Engineer: Our starting design is an antibody Fv against heat shock protein 15 from Coprothermobacter.

Target: MRLDKFLKESGIIKRRTLAQRIIQAGYVKINGKLAKQSDPVKVDDMIEVDTPVAYTRYVVINVERPSKAELQERIKKTDDFS

Starting Fv: VH: EVQLQESGAELMKPGASVKISCKATGYNFKSSVMEWIKQRPGHSLEWIGEIFPFNGKAYYNEKVKGKVTFTADASSNTAYMQLSSLTSEDSAVYYCARKTSGLKYWGQGTTLTVSS VL: DIELTQSPATLSVTPGDSVSLSCRASQSVLQVLHWYQQKSHESPRLLIKYASVLASGIPSRFSGSGSGTDFTLSINSVETEDFGVYFCQQSLYSPSTFGGGTKLDIK

This is the structural model for those sequences.
Amino acid sequence: MRLDKFLKESGIIKRRTLAQRIIQAGYVKINGKLAKQSDPVKVDDMIEVDTPVAYTRYVVINVERPSKAELQERIKKTDDFS
Amino acid sequence: EVQLQESGAELMKPGASVKISCKATGYNFKSSVMEWIKQRPGHSLEWIGEIFPFNGKAYYNEKVKGKVTFTADASSNTAYMQLSSLTSEDSAVYYCARKTSGLKYWGQGTTLTVSS
Amino acid sequence: DIELTQSPATLSVTPGDSVSLSCRASQSVLQVLHWYQQKSHESPRLLIKYASVLASGIPSRFSGSGSGTDFTLSINSVETEDFGVYFCQQSLYSPSTFGGGTKLDIK
Repeated sequence: MRLDKFLKESGIIKRRTLAQRIIQAGYVKINGKLAKQSDPVKVDDMIEVDTPVAYTRYVVINVERPSKAELQERIKKTDDFS
Repeated sequence: EVQLQESGAELMKPGASVKISCKATGYNFKSSVMEWIKQRPGHSLEWIGEIFPFNGKAYYNEKVKGKVTFTADASSNTAYMQLSSLTSEDSAVYYCARKTSGLKYWGQGTTLTVSS
Repeated sequence: DIELTQSPATLSVTPGDSVSLSCRASQSVLQVLHWYQQKSHESPRLLIKYASVLASGIPSRFSGSGSGTDFTLSINSVETEDFGVYFCQQSLYSPSTFGGGTKLDIK
């Protein structure tokens, strides 16, 4: 599944157009490397969403019907919201 | 309160190996990436790489491939960096840092001196 | 690897002066550039993230600007506690890289 679709389908980002924008802005990495909108998402990938207001990590469990509830862990750093 | 406590200074001979520790408190260690940064005297900072303690996966700067190994122990909230086959080029301060939007939280640094 | 060139290498100022420090990237890093202050025998301190966002607890006399390849850290009315070395860092591409630093000397 494409990264931009996966972010939307998993509920990490509510709108696909927003997911595309944050990927293009350089805010998304797969396995530590800068990601592109069309990059394939695989089981066990680490996805990092790192913006000026929040830094969150996800481990991909299922790519066919992804959701936040299916991720083993969602990481939030509350001290980064300032 | 986030705190990163590194192990003490090391004086080593060329060819030896050393293991530097970074104990984390005040946040979810397993769920946060830990970065390692090198600083030689009078030089800039150099990113060595990072480890994700959740799954133990590590990513290294190509320049240090084969020299450096990261591990993490989630039961003790401690990240480790092992350097092998030490040379004088490895003499530096080594920092651990919790990966954030920009690196806000740093260890105090571990000074490694390699001399014959 | 992305090279970050900082200028000037050293800057001597009087408290109350306003200064600008430059960081130039060898290729575009978008806005994914951060600024740090490091005082003697201390860990780096995050000042600015994402080119222009002030980190928590940092005085408002610090500001950042730029995108792409050219970035500036500005200090409005330098204070005596501001002396030290300033580093820029890009974290867009792996490996993340740092500039060579600008030393700010306070007279």

How does it sit?

Analyst: Every structure and binding effect here is a model prediction, not an experimental result. I number each chain sequentially, marking antibody residues HC (heavy) or LC (light); unmarked residues are the target's. The HC covers strand residues, with HC Phe52 on Met46 and HC Lys99 forming a salt bridge to Glu48. The LC lies over Ala25, Tyr27, Leu34 and Pro52.

Engineer: Take HC S31T + LC V32D. HC Ser31 hydrogen-bonds to Arg57 through its backbone, and LC Val32 grazes Gly26. Would this mutant bind less well than the starting parent?

Analyst: Yes, far less well, by prediction. No reliable pose emerges. Burying aspartate's charge could be costly, but either mutation may be responsible.

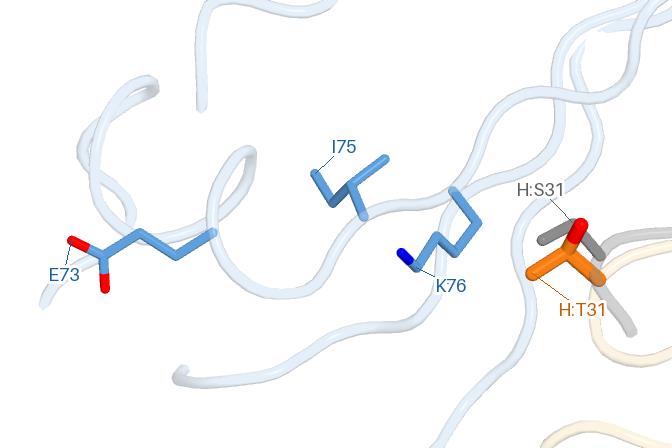
HC S31T near Glu73, Ile75 and Lys76, with the old side chain gray, the new one orange and target residues blue. Each close-up shows one of several predicted models, with close polar atoms joined by dashes; only those that persist from model to model count as bonds in the text.

Engineer: In CDR-H3, HC Ser101 hydrogen-bonds to Asp50 and the Thr51 backbone; LC Ser91's backbone bonds to Lys29. With HC S101L + LC S91E, should we expect improvement?

Analyst: No, expect a steep decline, with no dependable pose. Leucine lacks serine's bonding hydroxyl, and both replacements may crowd their sites.

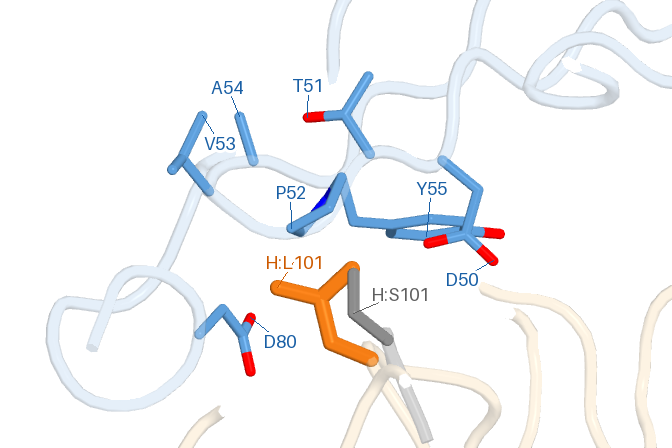
HC S101L with Asp50, Thr51 and Pro52.

Engineer: LC Leu30 rests on Ala25, while LC Gln31 hydrogen-bonds to Tyr27 and the Ala25 backbone. Tighter or looser after LC L30F + Q31S?

Analyst: Much looser, the model says, and it cannot settle on a pose. Phenylalanine may be too bulky, or serine too short to keep those bonds.

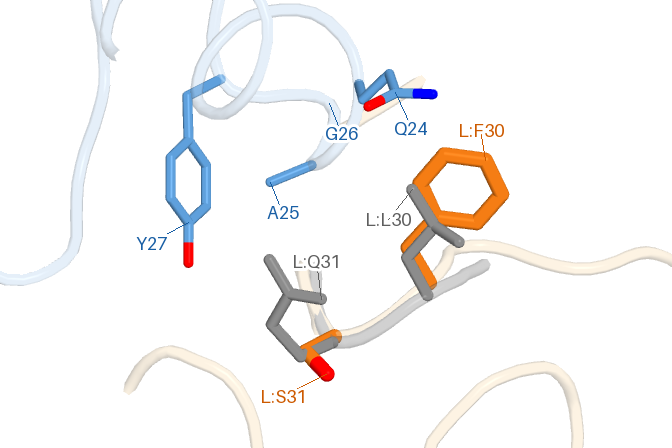
LC L30F + Q31S beside Gln24, Ala25 and Tyr27.

Engineer: HC Phe54, in CDR-H2, lies against Val59. For HC F54I, which way does binding move?

Analyst: Upward in the prediction, so this becomes the parent. HC Ile54 meets Gln72 instead, and HC Phe52 gains contact with Glu48, though HC Ser32 loses its bond to Arg57. The smaller, branched side chain may let the loop seat better.

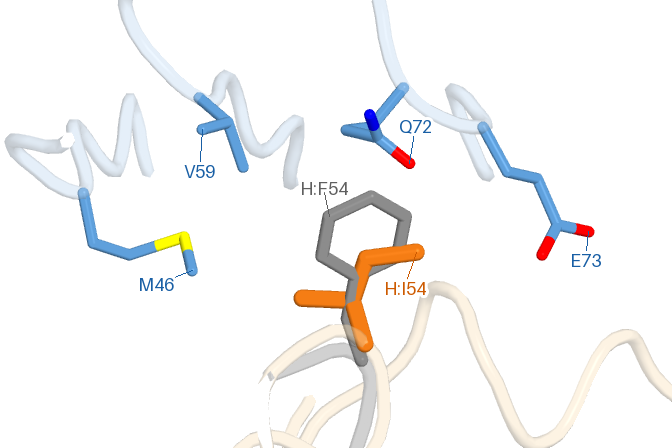
HC F54I with Met46, Val59 and Gln72.

Engineer: HC Lys57 has no persistent target contact. How would binding shift with HC K57V?

Analyst: It would likely weaken. Valine makes no steady contact either, but the pose moves, separating HC Ile54 from Gln72 and breaking HC Arg98's salt bridge to Asp79. The effect seems indirect.

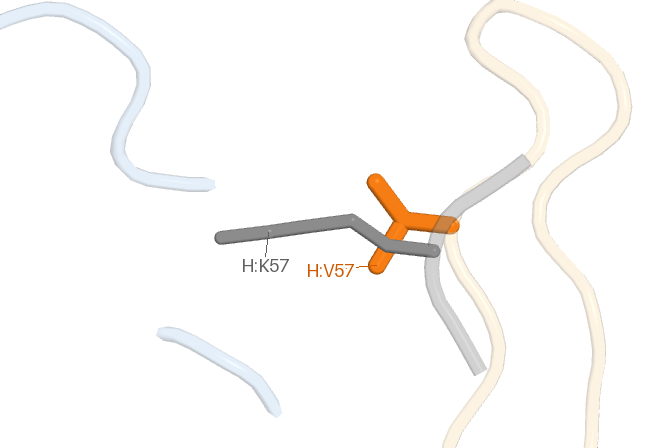
HC K57V, with no target residue near enough to draw.

Engineer: In CDR-L3, LC Leu92 presses on Gly26 and Leu34, and LC Ser94 brushes Gly32. Would LC L92M + S94F bind less well than the parent?

Analyst: Yes, predicted binding falls sharply, leaving no trustworthy pose. Perhaps the ring lacks room, or flexible methionine fits less snugly than leucine.

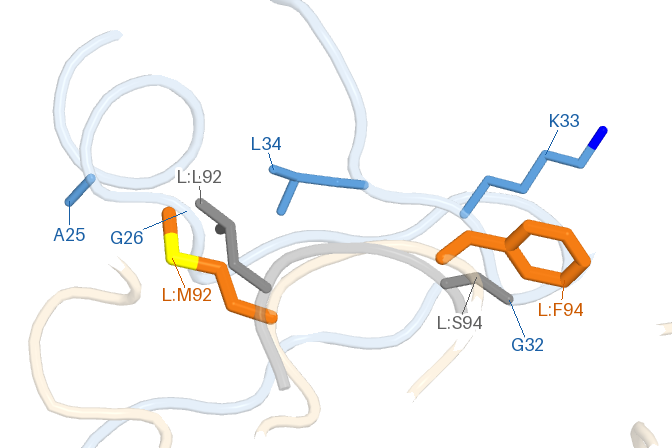
LC L92M + S94F near Gly26, Gly32 and Leu34.

Engineer: LC Ser52 has no lasting contact, and LC Ser91 has its backbone bond to Lys29. Should LC S52N + S91T improve things?

Analyst: Yes, improvement is expected, and both carry forward. LC Thr91 keeps the bond, while LC Asn52 engages nothing steadily. Hydrogen bonds from HC Ser31 to Glu73 and LC Gln31 to Ala25 disappear, so the contacts don't explain the gain.

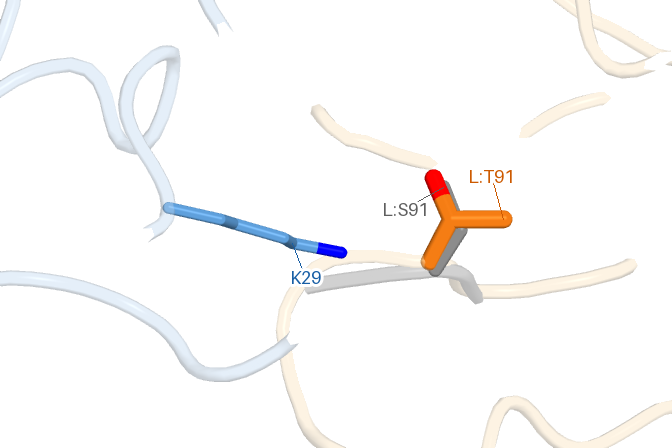
LC S91T beside Lys29.

Engineer: HC Asn28 makes no steady contact. LC Tyr50 lies against Tyr27, Asp50, Thr51 and Pro52, and hydrogen-bonds to Asp50. Tighter or looser with HC N28H + LC Y50V?

Analyst: Far looser in the model, with no credible pose. Valine can replace neither the broad ring nor its hydroxyl, making it the likelier cause, though the pairing prevents certainty.

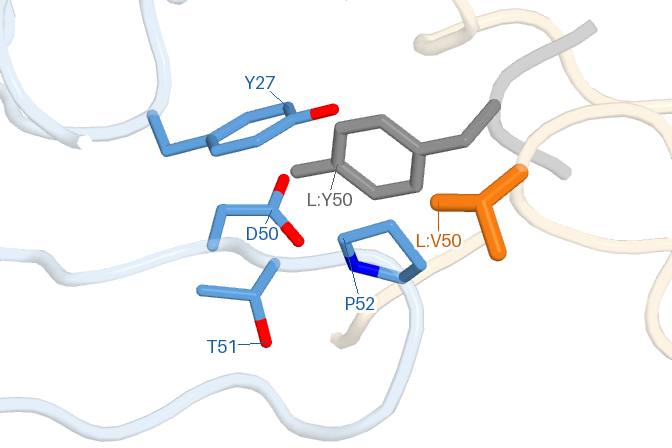
LC Y50V with Tyr27, Asp50, Thr51 and Pro52.

Engineer: HC Ser31 still bonds to Arg57, and LC Leu92 still covers Gly26 and Leu34. Which direction for HC S31K + LC L92Q?

Analyst: Steeply downward, as computed. HC Lys31 forms a salt bridge with Glu70, and LC Gln92 bonds to Gly26 and Lys29. But the pose shifts, and HC Ser101 loses Asp50 and Thr51. The new polar contacts apparently cannot repay that and the lost leucine packing.

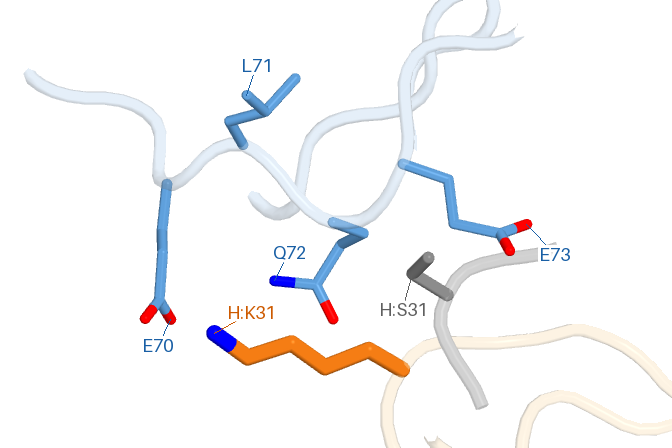
HC S31K near Glu70 and Gln72.

Engineer: HC Phe52 sits on Met46 and Glu48; LC Thr91's backbone holds Lys29. What would HC F52Q + LC T91S do to binding?

Analyst: It would probably weaken greatly. LC Ser91 keeps the bond, but HC Gln52 retains only Met46. Since earlier parents tolerate that serine, I suspect mainly the loss of the ring's flat, nonpolar surface.

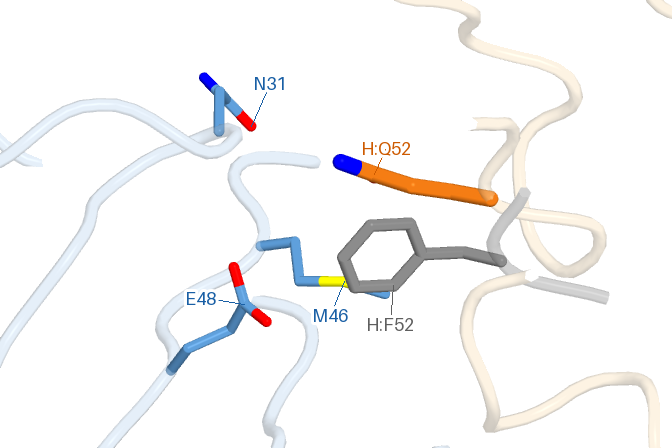
HC F52Q with Asn31, Met46 and Glu48.

Engineer: In this parent, neither HC Pro53 nor LC Gln31 touches the target consistently. Would HC P53V + LC Q31E bind less well?

Analyst: No, it is predicted to bind better and becomes the parent. Neither new residue makes steady contact, but the pose adjusts: HC Ser31 meets Thr78, and HC Ser101 adds a bond to the Ala54 backbone. Removing proline might relax CDR-H2, although neither mutation can be credited alone.

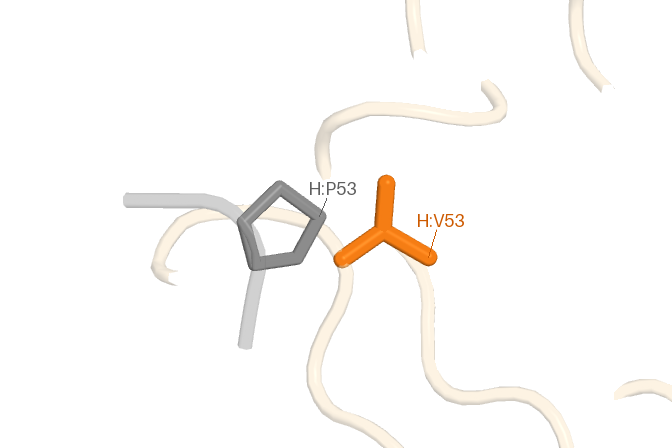
HC P53V, with no target residue within drawing range.

Engineer: LC Val32 skims Ala25 and Gly26, and LC Ser94 skims Gly32. Should we expect gains from LC V32F + S94N?

Analyst: No, expect a decline. LC Asn94 remains marginal, while LC Phe32 reaches Tyr27 and Asp50. The pose moves and HC Ser101 loses its bonds to Asp50 and Thr51, so the ring may be displacing a more useful contact.

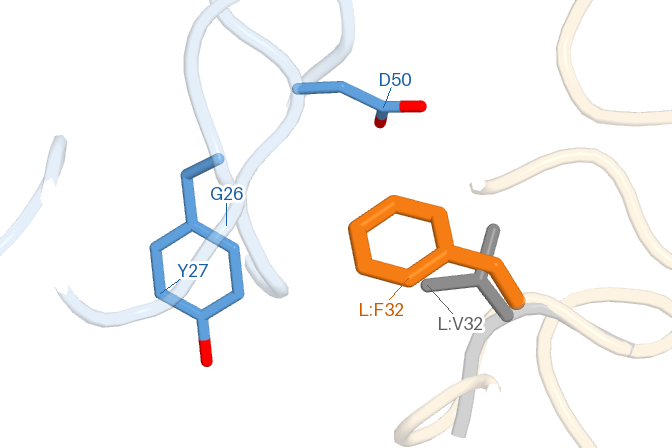
LC V32F near Gly26, Tyr27 and Asp50, with the old binder overlaid on the new pose.

Engineer: LC Leu30 contacts Ala25, and LC Tyr93 leans on Leu34. Tighter or looser after LC L30R + Y93K?

Analyst: Looser, by prediction. LC Arg30 touches Ala25 and Gly26 and bonds to the Gln24 backbone; LC Lys93 keeps Leu34. However, HC Ser101 loses Ala54. Charged side chains may suit these nonpolar contacts poorly.

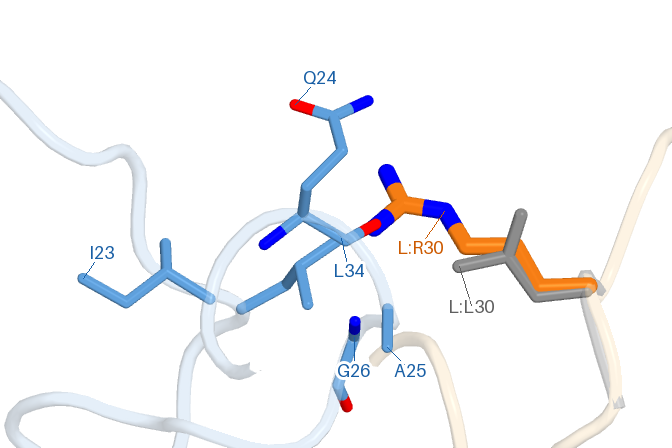
LC L30R near Gln24, Ala25 and Gly26, with the old binder overlaid on the new pose.

Engineer: HC Tyr59 rests against Asn31. Which way does HC Y59F move binding?

Analyst: Neither way appreciably in the model, so the parent stays. Phenylalanine keeps the contact, suggesting the hydroxyl is dispensable.

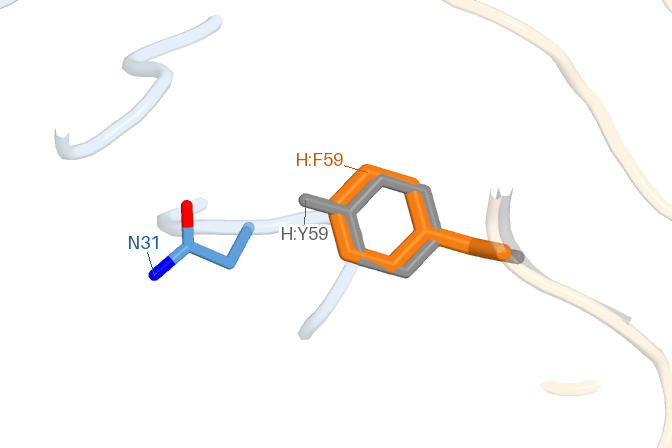
HC Y59F beside Asn31.

Engineer: HC Ser31 now hydrogen-bonds to Arg57 and Thr78, also nestling against the latter. How would binding shift with HC S31H?

Analyst: It would probably not shift, and the parent stands. Histidine keeps only the backbone bond to Arg57, so the Thr78 contacts appear to add little.

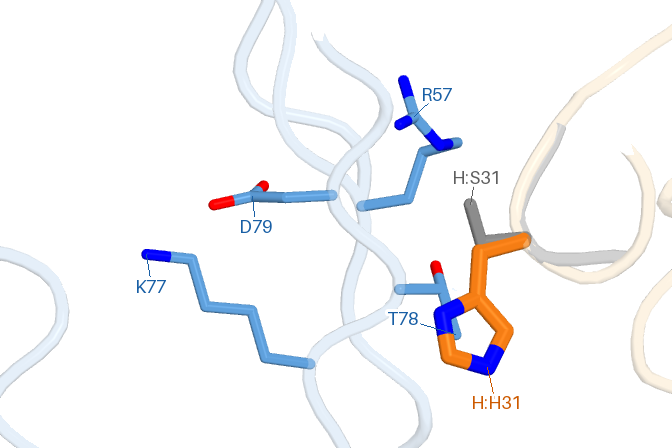
HC S31H with Arg57 and Thr78.

Engineer: Which design is best overall?

Analyst: The one carrying HC P53V + F54I and LC Q31E + S52N + S91T. It has a confident modelled interface and far better predicted binding than the start.

Final Fv: VH: EVQLQESGAELMKPGASVKISCKATGYNFKSSVMEWIKQRPGHSLEWIGEIFVINGKAYYNEKVKGKVTFTADASSNTAYMQLSSLTSEDSAVYYCARKTSGLKYWGQGTTLTVSS VL: DIELTQSPATLSVTPGDSVSLSCRASQSVLEVLHWYQQKSHESPRLLIKYANVLASGIPSRFSGSGSGTDFTLSINSVETEDFGVYFCQQTLYSPSTFGGGTKLDIK

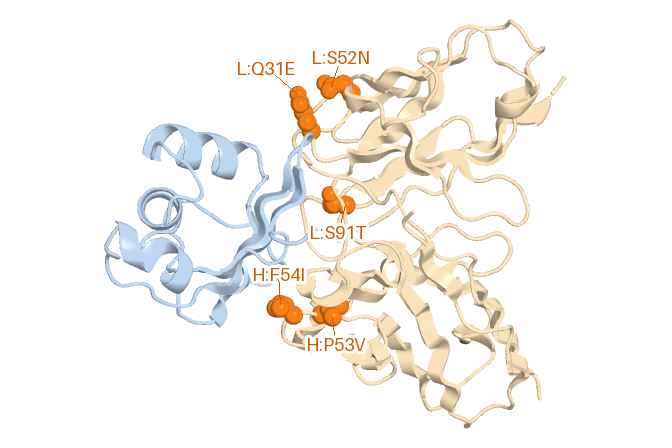
The final complex, with the target pale blue, the binder pale orange and changed side chains as orange spheres.

Engineer: So what does this target want?

Analyst: The predictions favor aromatic rings at LC 50, over Tyr27 and Asp50 through Pro52, and at HC 52, over Met46 and Glu48. They favor a small hydrogen-bonding residue at HC 101, facing Asp50, Thr51 and Ala54, and nonpolar surfaces at LC 30, 92 and 93, against Ala25, Gly26 and Leu34. That evidence comes from paired mutations, so individual roles remain inferred.

HC Lys99's salt bridge to Glu48 and LC Thr91's backbone bond to Lys29 complete the core. Isoleucine is preferred to phenylalanine at HC 54, and either tyrosine or phenylalanine serves at HC 59. Avoid valine at HC 57, and be wary of bulk or charge at LC 30 and 32, especially when new contacts come at the expense of HC Ser101's hydrogen bonds.